The binder covered a broad surface of acetate kinase: a set of largely hydrophobic strands, bordered by loops rich in glycine, methionine and charged residues. Every structure and binding effect described here was predicted by computation, not measured.

Target sequence: MAALKKGKCIDTSMGMTPLEGLVMGTRCGDVDPALPFFLADHLKMSLSEIDKLLNKESGVKGICGTNDMREVLEKKKAGDNLAKIAVDVYCYRIKKYIGAYLAALESLDGLVFTGGVGENSPDIRHLCCKGLSKLGIEIDPQKNNETGKEIREINSPDREVKILVVPTNEELKIAQETRKVIDSQLFRRHKGAKGQRHRDTIKFSFLFV

Starting three-helix minibinder: NSYMEYMRKYFEENGLEEFEKVFDMKKIEDFFLEEFIGDDDDYDDDEIEEFLLDVMMAMWLTYLQQQQ

Each mutant was built on and compared with the baseline, the best design up to that point.

V22H+Q68Y left the design a weaker predicted binder. H22 kept the backbone hydrogen bond with target N169 but lost valine's packing against target T168. Y68 traded target M24 for P18 while staying against R27. Binder F23 also slipped off target T114 and P167, so histidine may have disturbed its neighbour.

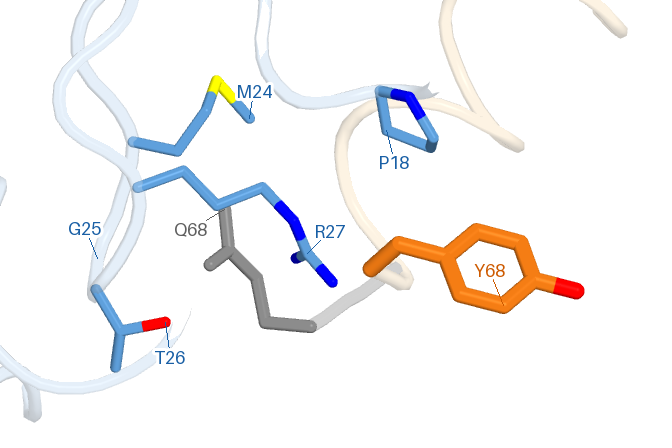
Q68Y is shown with the old side chain gray, the new one orange, and target residues including P18, M24 and R27 blue. Here and below, any dashes link polar atoms that lie close in one sampled model; some don't hold up in repeat predictions, and the text doesn't count them.

F32T+E49I+A58V was a large loss for computed binding. In the baseline, F32 and A58 had rested on target F206 and F208 respectively, while E49 had met target F187 and paired with K191. The mutant could not be placed reliably, leaving the cause unresolved.

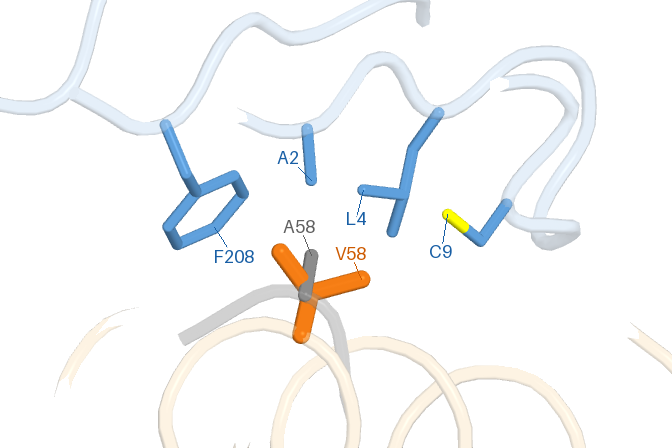
A58V is shown with target A2, L4, C9 and F208.

Modelled binding by the D46L+A58W mutant trailed the baseline's by far. Position 46 made no lasting contact in either form. Where alanine had touched only target F208, tryptophan also reached A2, L4 and C9, but the binder shifted and its M4 left target C9 and D11. The bulky ring probably did not fit.

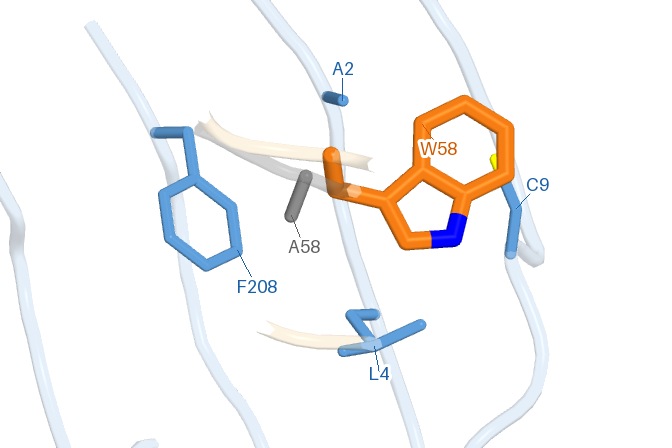
A58W is shown among target A2, L4, C9 and F208.

E29W+D42Y left an about equally good predicted binder and was not kept. W29 gave up glutamate's contact with target F187. Loop residue Y42 packed against and hydrogen-bonded to target D200, which aspartate had only grazed. The effects may have cancelled.

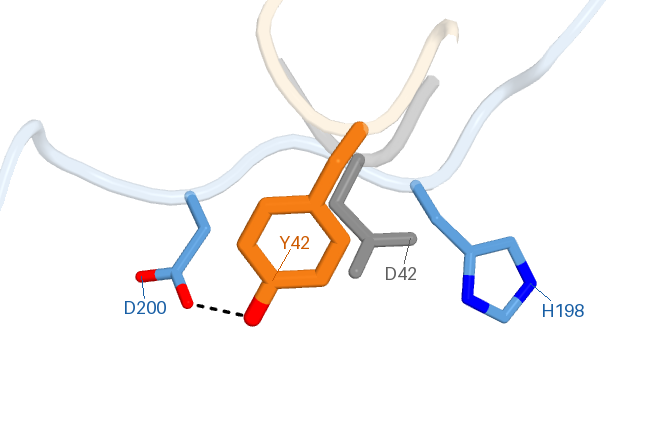
D42Y is shown beside target H198 and D200.

K27F+E47H+M59F was a predicted loss for binding. Positions 27 and 47 remained peripheral. In helix 3, F59 added target V112 to methionine's partners T114, V166 and F208, but binder F23 lost target V166 and P167, and binder V55 lost target F208. The rigid ring seemed to crowd neighbours that flexible methionine had accommodated.

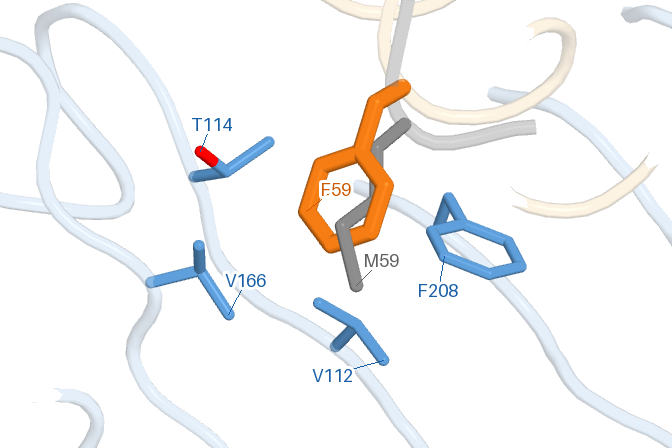
M59F is shown with target V112, T114, V166 and F208.

Computed binding by the E20D+D44E+E50R mutant resembled that of the baseline, which stayed. The shorter D20 left target Q176, the longer E44 reached target R197, and R50 gave up a salt bridge to target K8. That bridge appeared dispensable, at least in this combination.

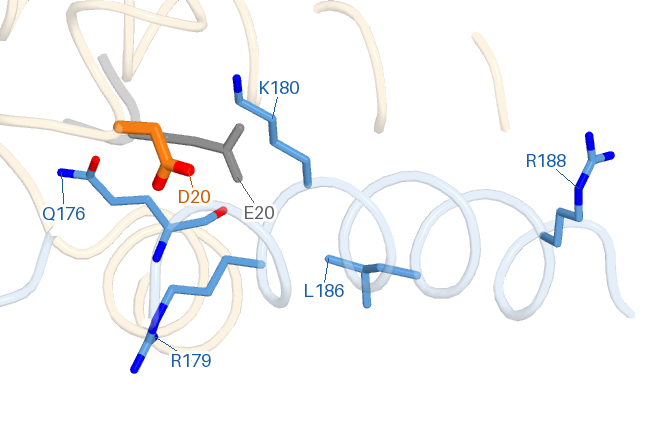
E20D is shown near target Q176, R179 and K180.

R8L+F23D left a much weaker predicted binder, with no dependable placement on the target. R8 had hydrogen-bonded to the backbone of target C9, and loop residue F23 had lain against target T114, V166, P167 and T168. Burying a carboxylate in that uncharged patch was plausibly costly, though losing arginine could also have mattered.

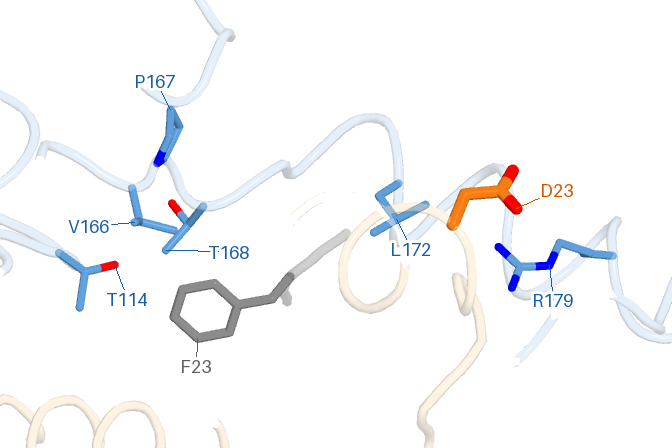
F23D is laid onto the baseline's pose, near target T114, V166, P167 and T168.

M25A+T62V was a gain for predicted binding and became the baseline. Position 25 had no stable contact before or after. In helix 3, V62 kept threonine's packing against target T114, F208 and V209 but gave up its hydrogen bond to the F208 backbone. Binder D54 gained target L4, and binder Q65 exchanged a hydrogen bond to the target backbone at M1 for one at P18. A similarly shaped but nonpolar side chain probably suited this site, although T62V was not tested alone.

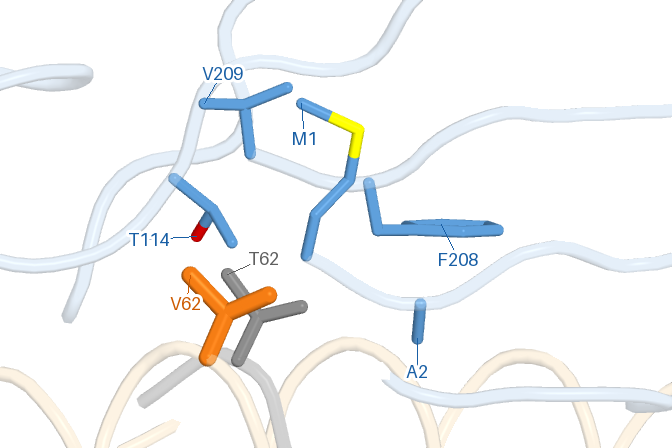
T62V is shown with target T114, F208 and V209.

Modelled binding by the D24I+F36W+D41F mutant fell short of the new baseline's. I24 kept target L172 and added N169, while position 41 stayed marginal. In helix 2, W36 held target K162, F204 and F206 but lost L164, suggesting that the larger ring seated less well.

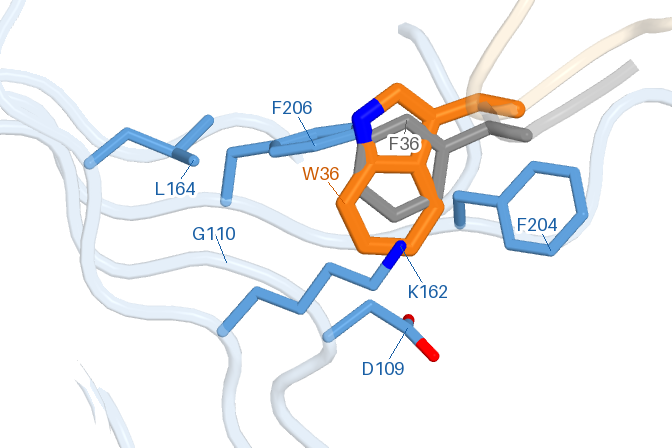
F36W is shown with target K162, L164, F204 and F206.

K27F+E47I+F51Y made the design a weaker binder in the prediction. F27 stayed against target I151 but lost the salt bridge that lysine made to target E150 in this baseline. I47 settled against target I202, and Y51 retained target G7, I202 and F206. The missing charge pair or a hydroxyl in nonpolar surroundings may have been responsible.

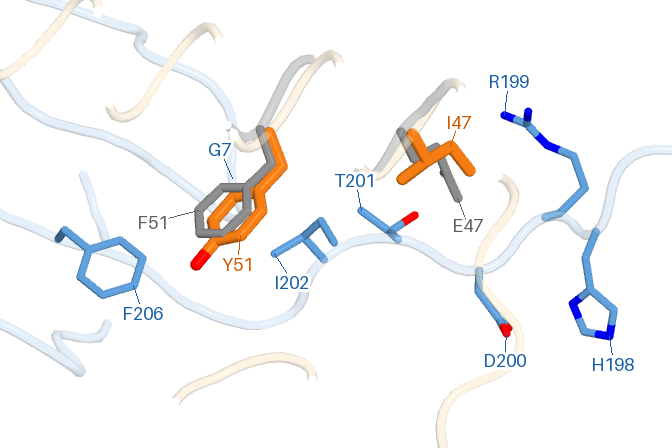
F51Y and E47I are shown with target G7, I202 and F206.

D41Q+Q65I was a loss for computed binding. Position 41 lost only glancing contacts. Near the end of helix 3, I65 still met target M14 and M24, but lacked glutamine's packing against P18 and its hydrogen bonds to the target backbone at P18 and E20. That loop seemed to need a polar partner.

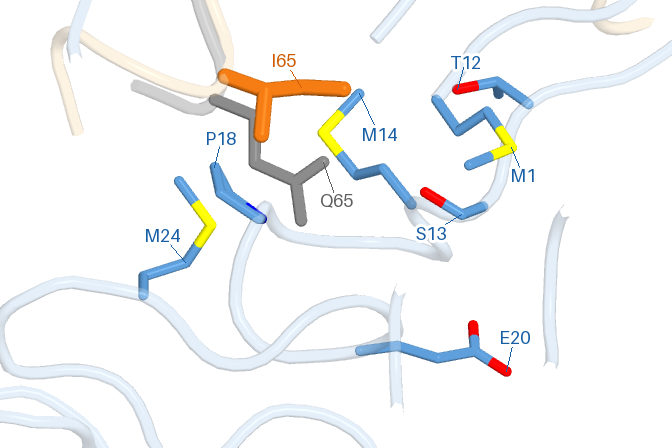
Q65I is shown with target M14, P18, E20 and M24.

Predicted binding by the A25D+D45N+E47K mutant lagged far behind the baseline's. D25 brought a negative charge close to target D183, N45 lost aspartate's contacts with target H190 and A193, and K47 only brushed target I202. Repulsion and a looser hold at the start of helix 3 could both have contributed.

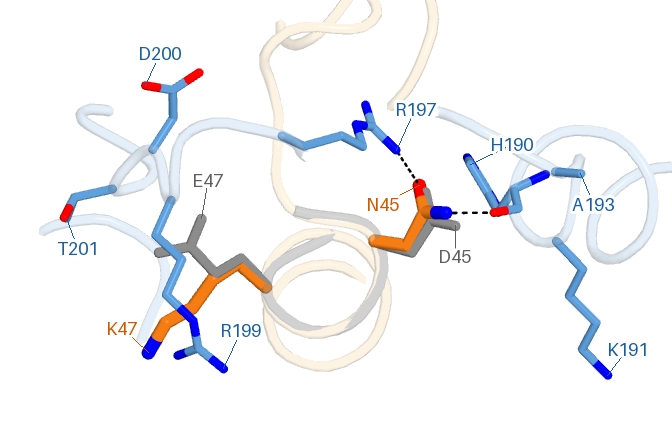
D45N and E47K are shown near target H190, A193, D200 and T201.

F32V+V62N left a weaker modelled binder. In helix 2, V32 no longer reached target F206 and F208. N62 hydrogen-bonded to the backbone of target V209, but both it and binder M59 lost target T114. The new bond apparently could not repay the lost packing.

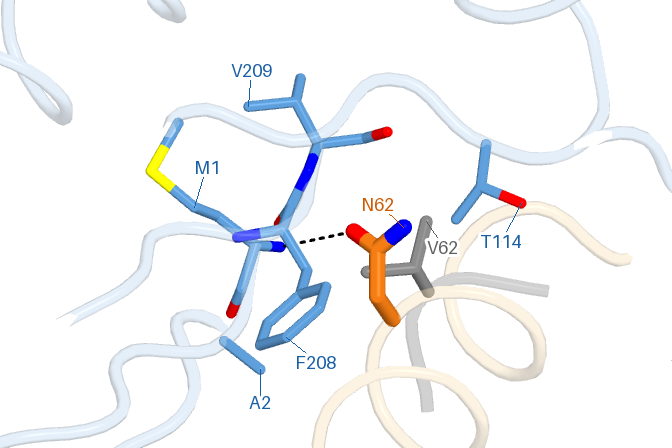
V62N is shown with target T114, F208 and V209.

F31I+D45N+E47H was a predicted loss for binding. I31 kept target I151 but lost L164, N45 again let go of target H190 and A193, and H47 remained peripheral. Reduced coverage of both strand and loop offered a possible explanation.

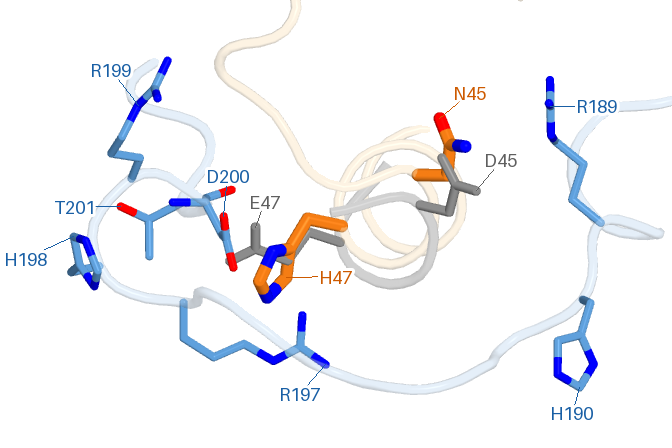
E47H and D45N are shown near target H190, R199, D200 and T201.

Computed binding by the D40P+D42K+L64I mutant surpassed the baseline's, and all three replacements were carried forward. Loop residue D42 had sat near the like charge of target D200, whereas K42 formed a backbone-to-backbone hydrogen bond with it. I64 reached target M14, where leucine had made no lasting contact. Position 40 stayed off the target, though proline may have stiffened the loop. Relieved repulsion and added packing were both plausible causes, and could not be separated.

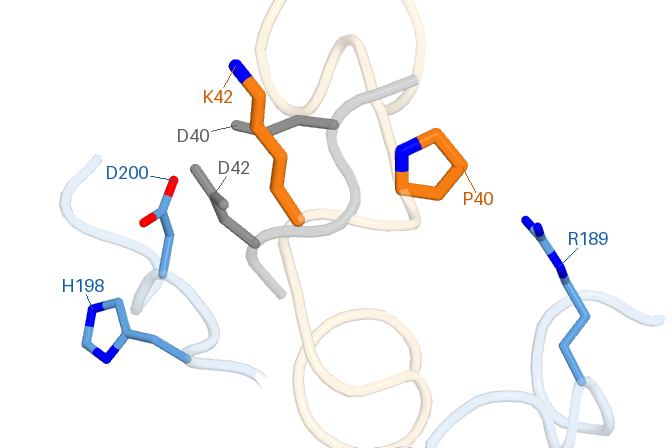
D42K and D40P are shown with target R189, H198 and D200.

E17N+A58L+Q65I left a far weaker predicted binder. Position 17 stayed out of the interface. L58 added target A2, L4 and I10, but binder M4 lost target C9 and D11, as it had with A58W, again suggesting crowding. I65 kept only target M14 and lost all of glutamine's hydrogen bonds.

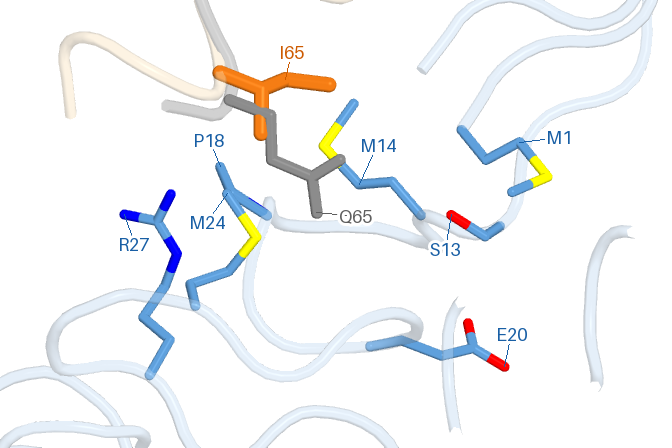
Q65I is shown with target M14, P18, E20, M24 and R27.

E29V+E49K was roughly binding-neutral in the model and was not kept. Both glutamates had rested against target F187. V29 instead met target V181, I182 and Q185, while K49 met target I182 and L186 and formed a salt bridge with D183. This region seemed to accept alternative contacts without rewarding them.

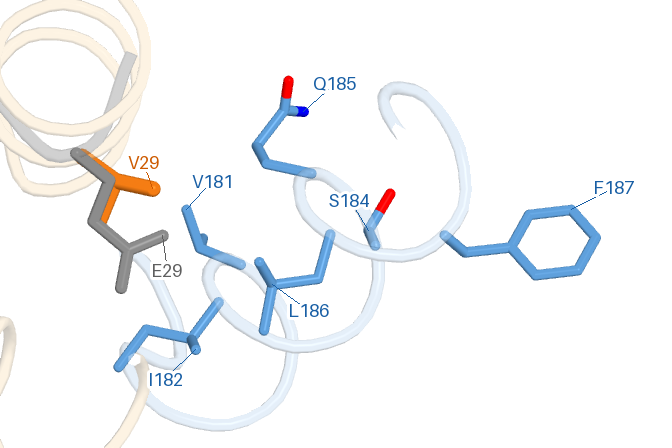
E29V is shown with target V181, I182, Q185 and F187.

Predicted binding by the K26W+F32V+D45N mutant fell far below the baseline's. W26 made new contacts with target R179 and L186, and N45 exchanged target R189 for K191 and a hydrogen bond to the H190 backbone. V32 again lost target F206 and F208, a loss that may have outweighed these additions at the rim.

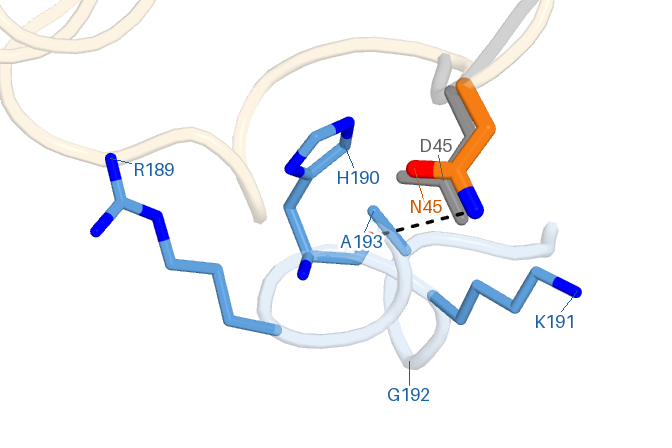
D45N is shown with target R189, H190 and K191.

The best design overall carried M25A+D40P+D42K+T62V+L64I. It had a confidently modelled interface and was predicted to bind far better than the starting design.

Final sequence: NSYMEYMRKYFEENGLEEFEKVFDAKKIEDFFLEEFIGDPDKYDDDEIEEFLLDVMMAMWLVYIQQQQ

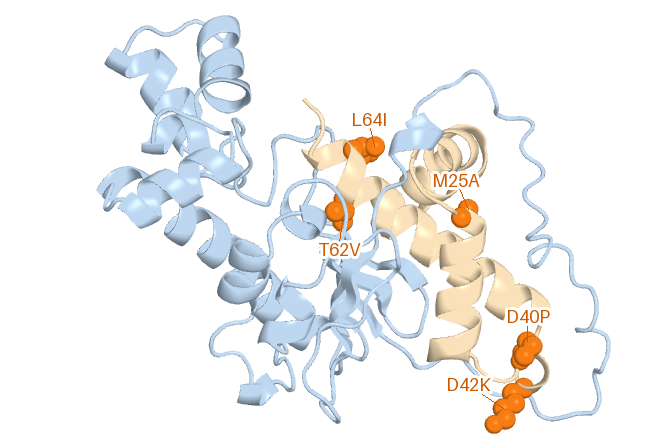
The final complex is shown with the target pale blue, the binder pale orange, and side chains that differ from the start as orange spheres.

The predictions favored a closely fitted hydrophobic face over the target's strands, though every mutant combined replacements and preferences at single positions remained inferences. Binder F31, F32, F36 and F51 together covered target I151, L164, F204, F206 and F208, while binder V22 and F23 lay against target T168. Around target F208, the preferred binder side chains were a small A58, a flexible M59 and a nonpolar V62. At the edges, the predictions favored binder Q65 for hydrogen bonds to the target's loop backbone, I64 against target M14, K42 beside target D200, and acidic residues at binder positions 45 and 47. They disfavored designs that enlarged position 58, shrank F32, put a charge at 23, made 65 hydrophobic or placed an acid near target D183.